A nanobody against the gp18 plug protein of cyanophage Pam3

The target was a protein containing the gp18 domain of the baseplate plug of cyanophage Pam3, and the chain used may be just one domain of it. The binder was a 120-residue nanobody, with residues numbered sequentially rather than by an antibody scheme.

Target sequence: MIYITVPDENDSLSQITINETDYNIRFTYNECYDYWSFGLYNSDEEPVVAMTRIVPNFPLFHFYSGGSLPDGVFGCISDTEKVGREAFNEGTAEFVFIPSDEMDE

Starting nanobody: QVQLQESGGGLVQPGGSLRLSCAASGSIDGNFNMGWYRQDPGKGRELVALIFGDGKKVYAGSVKGRFTISRDNAKNTVYLEMSSLKPEDTAVYYCNANREEDDDDVEQFWGQGTQVTVSS

Predicted structure:
Amino acid sequence: MIYITVPDENDSLSQITINETDYNIRFTYNECYDYWSFGLYNSDEEPVVAMTRIVPNFPLFHFYSGGSLPDGVFGCISDTEKVGREAFNEGTAEFVFIPSDEMDE
Amino acid sequence: QVQLQESGGGLVQPGGSLRLSCAASGSIDGNFNMGWYRQDPGKGRELVALIFGDGKKVYAGSVKGRFTISRDNAKNTVYLEMSSLKPEDTAVYYCNANREEDDDDVEQFWGQGTQVTVSS
Repeated sequence: MIYITVPDENDSLSQITINETDYNIRFTYNECYDYWSFGLYNSDEEPVVAMTRIVPNFPLFHFYSGGSLPDGVFGCISDTEKVGREAFNEGTAEFVFIPSDEMDE
Repeated sequence: QVQLQESGGGLVQPGGSLRLSCAASGSIDGNFNMGWYRQDPGKGRELVALIFGDGKKVYAGSVKGRFTISRDNAKNTVYLEMSSLKPEDTAVYYCNANREEDDDDVEQFWGQGTQVTVSS
């Protein structure tokens, strides 16, 4: 399981390596509706995971690009239903990736 | 509404075993992901084990090979079989159930917790 740092910024783009493949991950915070979103881009800056609202759930993303998805699931661990602006900074929420090879049938 | 009730916690010696149970009341089906989390005082909850709606399972690295998660959909119950227990496994263990709802609403439910203490 990989714990992913969510930067303390309303819009950020960071590099992340998943299963030896480099991606760019974008986090945005919507001040109007008080929610976070993430998106994933390959090394050619093509979207792999469209911007998806972060809620306490596994899996988070439902889909959609024709590109290669990372082999696993993204999720958010949270003490509360609301993942607010400070949730990742305070440690009440954590954004994670679970590789498929860490999942048992 | 779903209510989760944990049981099976207690005091056990190092190397011992425990079985935690989490019974769900209300409408839980195979669309819910269920899991066990644990918490030290003053810290956030750490994932211990997760079982997805499709039956795939995830374990924290510190418990892999020692703990086994399973669910019985007929009884609306999830289990955590803990073996080779260590003092560092001492925590309050919480059951969780969640699923995605339309328009980003999430149904998430927590149990009240059961204490596990591993001490000689």

The site on the target combined a loop bearing R53, V55, P56, N57 and F58, the strand residues V73, I77, S78 and I98, and the loop from D79 to E81. It also took in M1 and the acidic C-terminal stretch from D101 to E105, which includes M103. All structures and changes in binding described here were computed, and none was checked by measurement.

The starting nanobody was modelled against this surface using its three CDRs and part of its framework. Each trial made one replacement in the best design so far, the parent sequence, and was compared with it.

Trial 1. L50K, in CDR2, was predicted to destabilize the complex severely. The leucine had packed against target F58, whereas the lysine variant could not be placed reliably on the target. Putting a charge against an aromatic ring probably cost more in lost hydration than it returned. The leucine was retained.

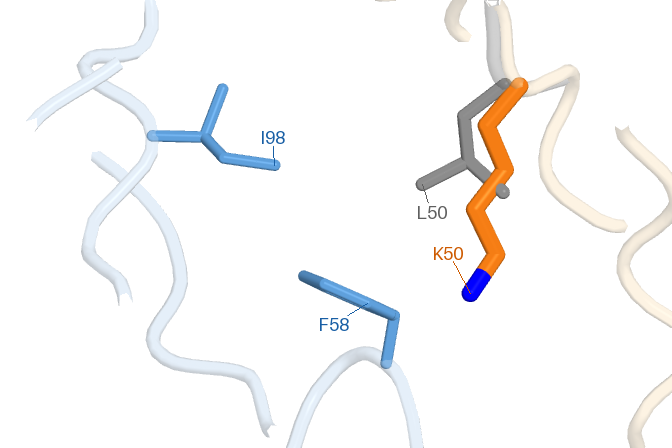
L50K laid onto the parent's pose near target F58 and I98, with the old side chain gray, the new one orange and target residues blue. Dashes in these pictures mark polar contacts in a single prediction; the text counts only contacts that most of the models share.

Trial 2. With F52N, also in CDR2, computed binding went down sharply. The phenylalanine had only grazed target F58, V73 and M103, yet with asparagine no dependable binding mode emerged. Those neighbors are all hydrophobic, and a small polar amide was presumably a poor partner for them.

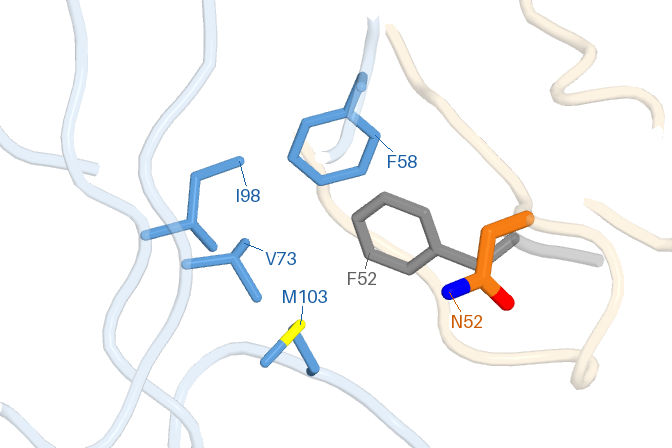
F52N with target F58, V73, I98 and M103.

Trial 3. F52Y was expected to hurt a great deal. Tyrosine kept the ring that had brushed target F58, V73 and M103 and added only a hydroxyl, but the complex became uncertain. The patch may have had neither room nor a hydrogen-bonding partner for that group.

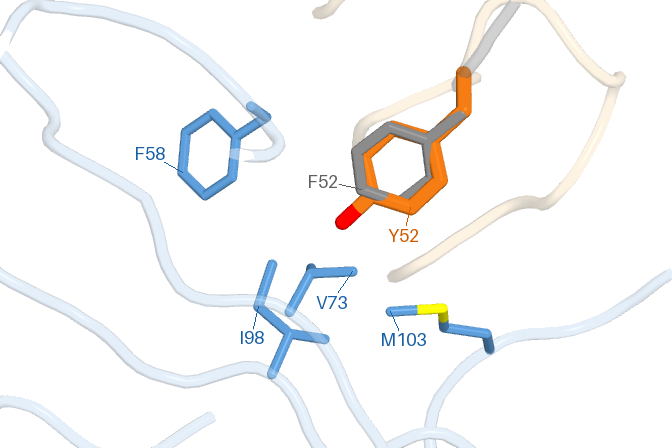
F52Y laid onto the parent's pose beside target F58, V73, I98 and M103.

Trial 4. Predicted binding was greatly reduced by K56E in CDR2. The lysine had made only glancing contact with target D104 and E105, and the glutamate variant had no well-defined pose. Charges act beyond direct contact, so the likely cause was a favorable positive charge turning into a repulsive one beside the target's acidic tail.

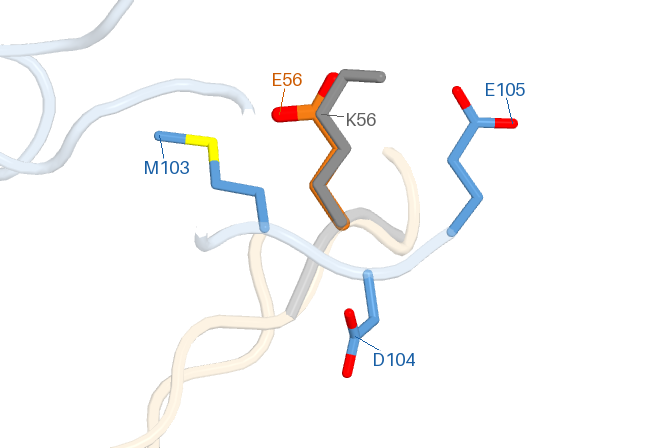
K56E laid onto the parent's pose near target M103, D104 and E105.

Trial 5. The modelled interface deteriorated with L50V in CDR2, though less than with lysine. The leucine's packing on target F58 gave way to an uncertain placement of the nanobody. Valine is hydrophobic but shorter, which suggested that this position needed reach as well as a nonpolar surface.

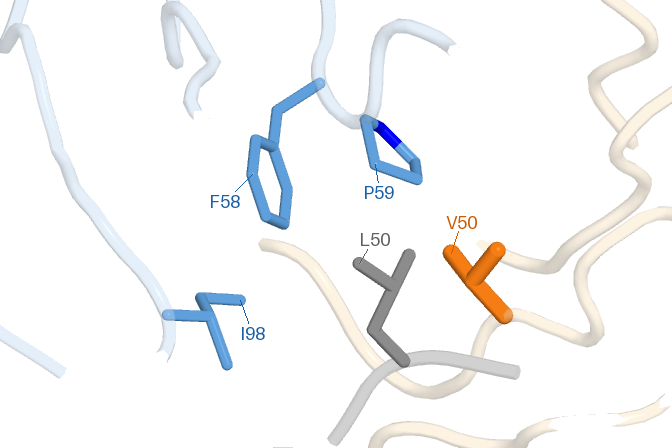
L50V with target F58, P59 and I98.

Trial 6. V58L, in CDR2, lowered computed binding. The binder's valine had rested against target I98 and M103, and no convincing complex was obtained with leucine. Since the chemistry stayed nonpolar, the extra length or different branching was the probable difficulty.

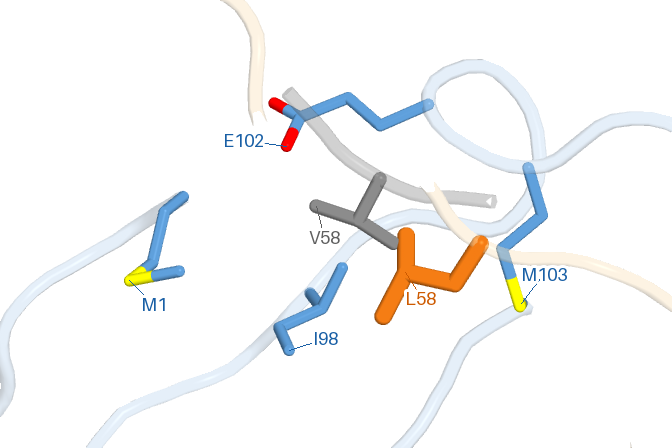
V58L with target M1, I98, E102 and M103.

Trial 7. N98R, at the base of CDR3, was predicted to be strongly destabilizing. The asparagine had sat at the edge of contact with target N57 and F58, and arginine left the pose unresolved. Such light contacts explained little, although a long, charged side chain could have crowded the target loop.

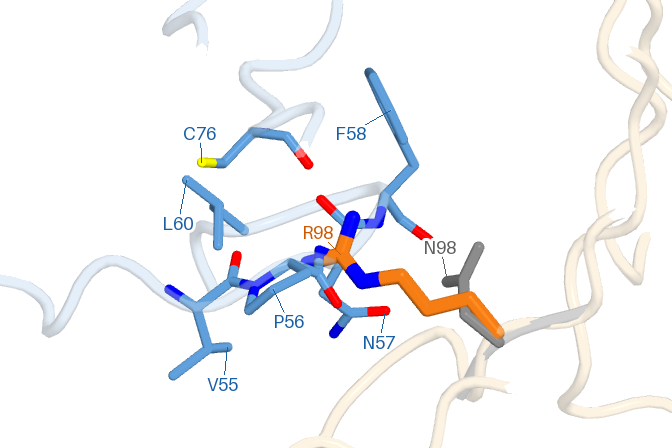
N98R laid onto the parent's pose near target V55, P56, N57, F58, L60 and C76.

Trial 8. Computed binding fell steeply with V58D in CDR2. In place of the valine's packing on target I98 and M103, there was no trustworthy interface. A carboxylate is costly to bury against hydrophobic residues, and the acidic target residues nearby may have added repulsion.

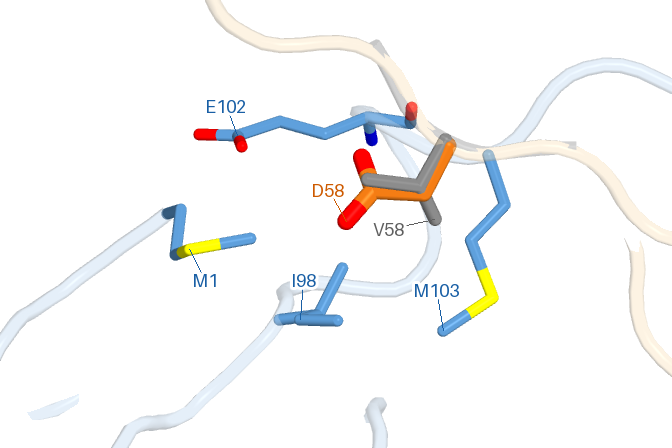
V58D laid onto the parent's pose beside target M1, I98, E102 and M103.

Trial 9. V58T was expected to hurt, though less than aspartate at this CDR2 position. Threonine has nearly the shape of the valine that lay against target I98 and M103, but it too left the docking in doubt. Together, the replacements here implied that the spot required both a compact shape and a fully nonpolar side chain.

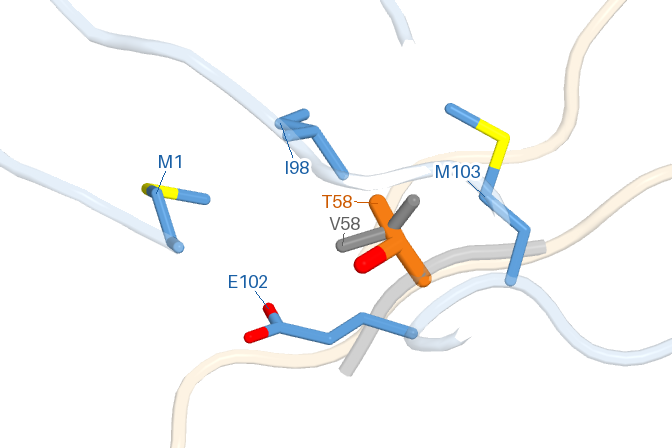
V58T with target M1, I98, E102 and M103.

Trial 10. With K56Y in CDR2, the modelled interface deteriorated badly. The lysine's loose association with target D104 and E105 was not replaced by any reliable arrangement. Tyrosine is neutral, so repulsion could not be the whole story at this position, and losing the flexible, positive side chain probably mattered in itself.

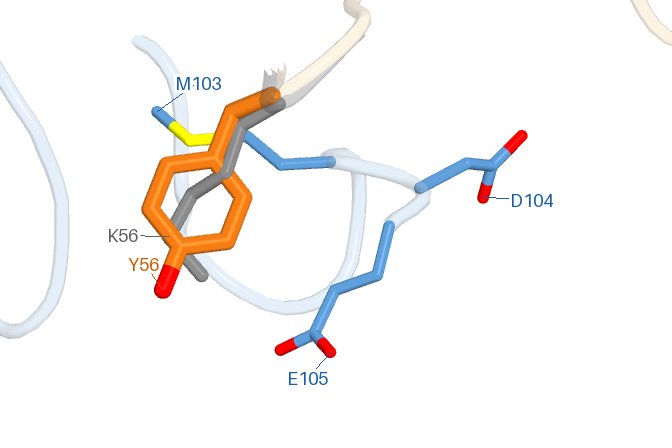
K56Y laid onto the parent's pose near target M103, D104 and E105.

Trial 11. K56H reduced predicted binding, by less than the earlier replacements of this CDR2 lysine. Again no secure pose was found. Histidine is shorter and mostly uncharged at neutral pH, so it was plausibly a weak substitute beside target D104 and E105.

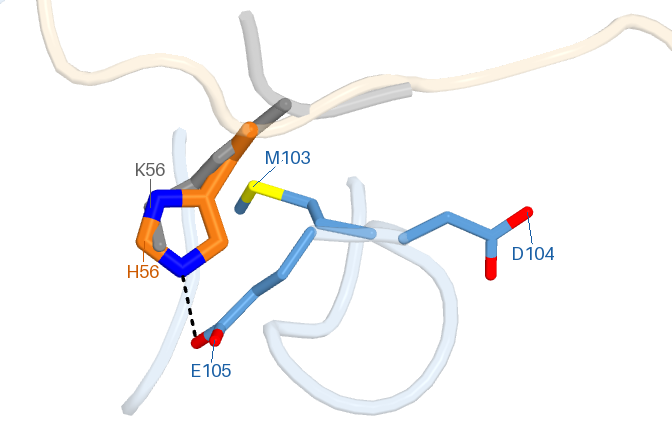
K56H with target M103, D104 and E105.

Trial 12. D104G, in the binder's CDR3, was predicted to destabilize the complex. The aspartate had formed a salt bridge with target R53, and the glycine variant could not be docked with confidence. Both the missing charge pair and a floppier loop could have contributed. The parent sequence was still the starting nanobody.

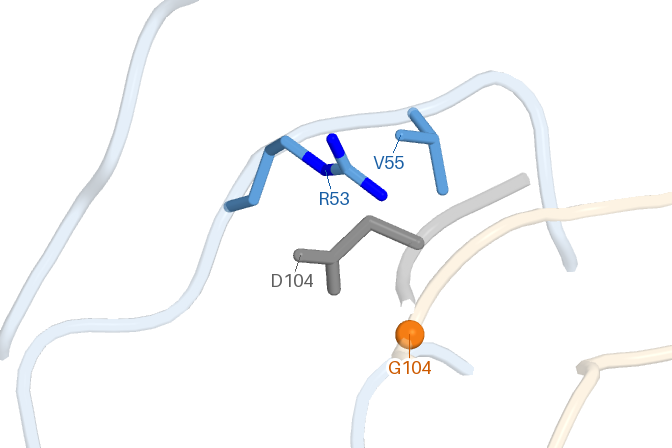
Binder D104G with target R53 and V55.

Trial 13. F52M, in CDR2, sent computed binding up substantially. Where phenylalanine had only skimmed target F58, V73 and M103, methionine packed against F58 and M103. Elsewhere, binder N33 and E100 gained hydrogen bonds to target N57, and binder V106 came to rest on target E81. A flexible, nonpolar chain apparently fitted the patch better than a rigid ring or a polar amide, letting the other loops settle closer. This variant became the parent sequence.

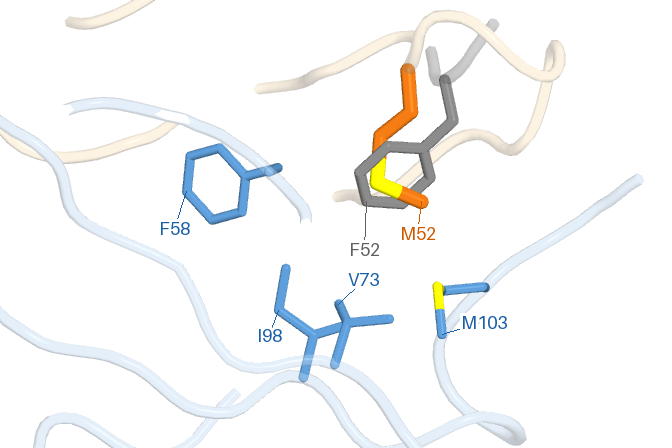
F52M with target F58, V73, I98 and M103.

Trial 14. Predicted binding was much reduced by K57L in CDR2. The main-chain hydrogen bond to target D104 survived, and leucine even added packing on that residue. However, binder M52 lost its contact with target F58, and binder N33 and E100 lost their hydrogen bonds to target N57. Removing a positive charge near the acidic tail may have shifted the nanobody at the expense of these contacts.

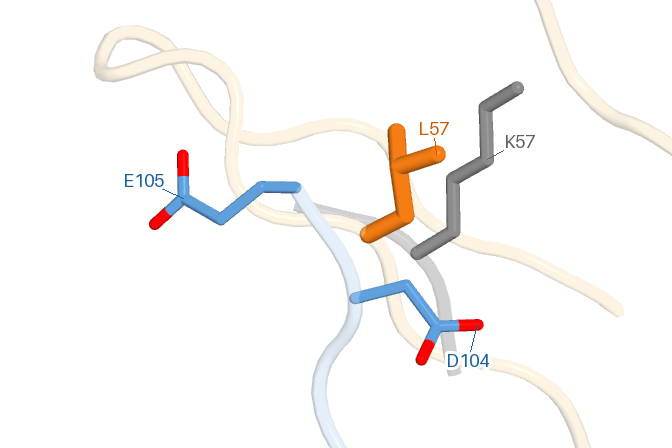
K57L with target D104 and E105.

Trial 15. G55A, in CDR2, left predicted binding essentially unchanged. Glycine had lain just within reach of target D104 and E105, and alanine only brushed D104. The added methyl seemed to be tolerated at this peripheral spot without offering anything, and the parent sequence kept its glycine.

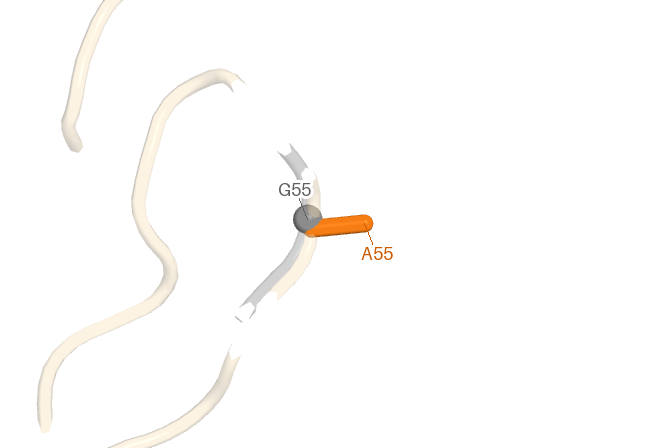
G55A, with no target residue close enough to be drawn.

Trial 16. E100F, in CDR3, was expected to hurt considerably. The glutamate had hydrogen-bonded to target N57 and H62, whereas phenylalanine packed on V55 and N57. Binder D104 also lost its packing on target R53, while binder V106 and Q108 lost packing and a backbone hydrogen bond, respectively, with target E81. The ring evidently could not stand in for the polar contacts, and it may have displaced the rest of CDR3.

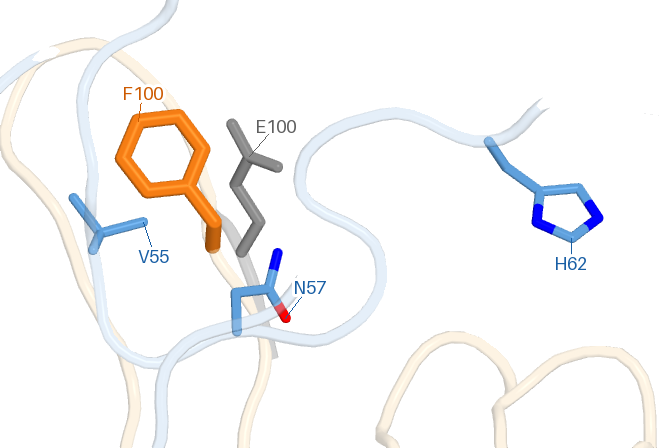
E100F with target V55, N57 and H62.

Trial 17. The modelled interface deteriorated greatly with N33G in CDR1. Asparagine had hydrogen-bonded to target N57 and the backbone of F58, but glycine made no lasting contact. Binder D105 gained a salt bridge with target R53, while the salt bridge from binder R45 to target D79, the packing of binder L47 on target M1 and the hydrogen bond from binder E100 to target N57 all disappeared. A side chain here seemed necessary to seat the nanobody against the target loop.

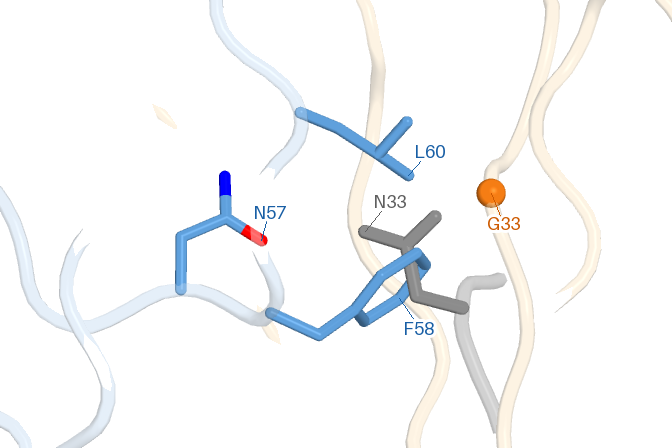
N33G with target N57, F58 and L60.

Trial 18. Computed binding went down with V106F in CDR3. Valine had packed on target P56 and E81, and phenylalanine kept those contacts while also reaching V55. The contacts did not account for the decline, though a bulky ring might have strained the loop.

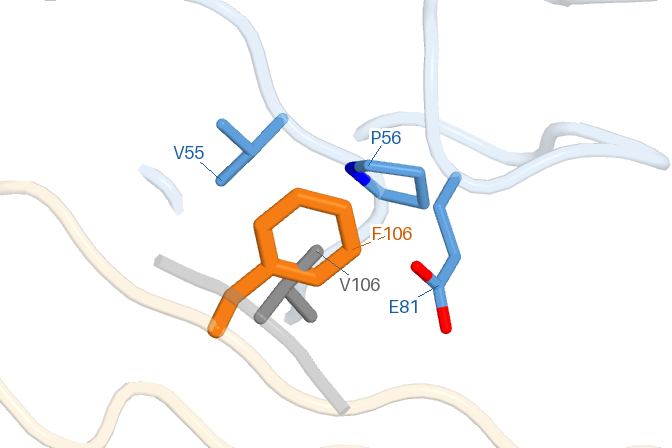
V106F with target V55, P56 and E81.

Trial 19. N33L, in CDR1, was predicted to stabilize the complex. The asparagine's hydrogen bonds to target N57 and F58 were exchanged for leucine packing on the same residues. Binder L47 gained contact with target I77, and binder Q108 packed on target T80 and hydrogen-bonded to its backbone. The salt bridge from binder R45 to target D79 was lost, as was the packing of binder V106 on target E81 and of binder Q108 on target P56. Set beside the glycine result, this suggested that filling the space mattered more than hydrogen bonding. The replacement was carried forward.

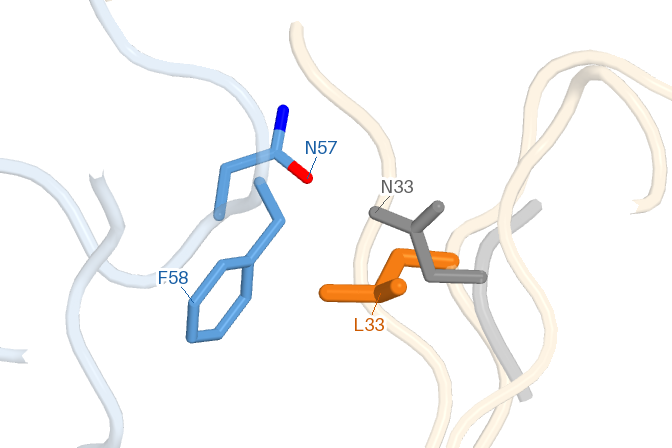
N33L with target N57 and F58.

The best design overall was N33L/F52M. Its predicted binding was far better than that of the starting nanobody, and its interface was modelled with confidence.

Final sequence: QVQLQESGGGLVQPGGSLRLSCAASGSIDGNFLMGWYRQDPGKGRELVALIMGDGKKVYAGSVKGRFTISRDNAKNTVYLEMSSLKPEDTAVYYCNANREEDDDDVEQFWGQGTQVTVSS

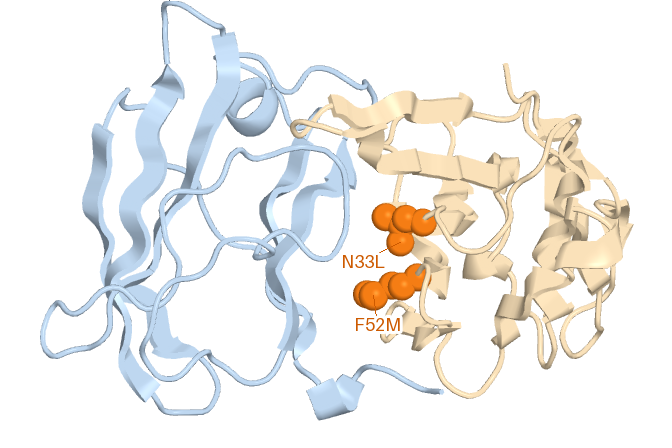
The whole final complex, with the target pale blue, the binder pale orange and the side chains of N33L/F52M as orange spheres.

The predictions favored a close-fitting aliphatic surface around target F58, I98 and M103. On the binder, this meant leucines at 33 and 50 against F58, a flexible methionine at 52 contacting F58 and M103, and a compact valine at 58 against I98 and M103. Framework Y37 and L47 extended the patch toward target I77 and M1, though neither was varied.

Around that core, the predictions favored lysines at binder 56 and 57 near the acidic tail, glutamate at 100 to hydrogen-bond with target N57, and valine at 106 against target V55 and P56. Aspartate at binder 104 was preferred to glycine, although its salt bridge was not among the final contacts. Binder Q108 and W110, also untested, bonded to the target backbone between S78 and E81.

The changes to avoid, by these calculations, were polar or charged side chains at binder 50, 52 and 58, a shorter residue at 50 or a longer one at 58, glycine at 33, arginine at 98, phenylalanine at 100 or 106, and the loss of either lysine facing the tail.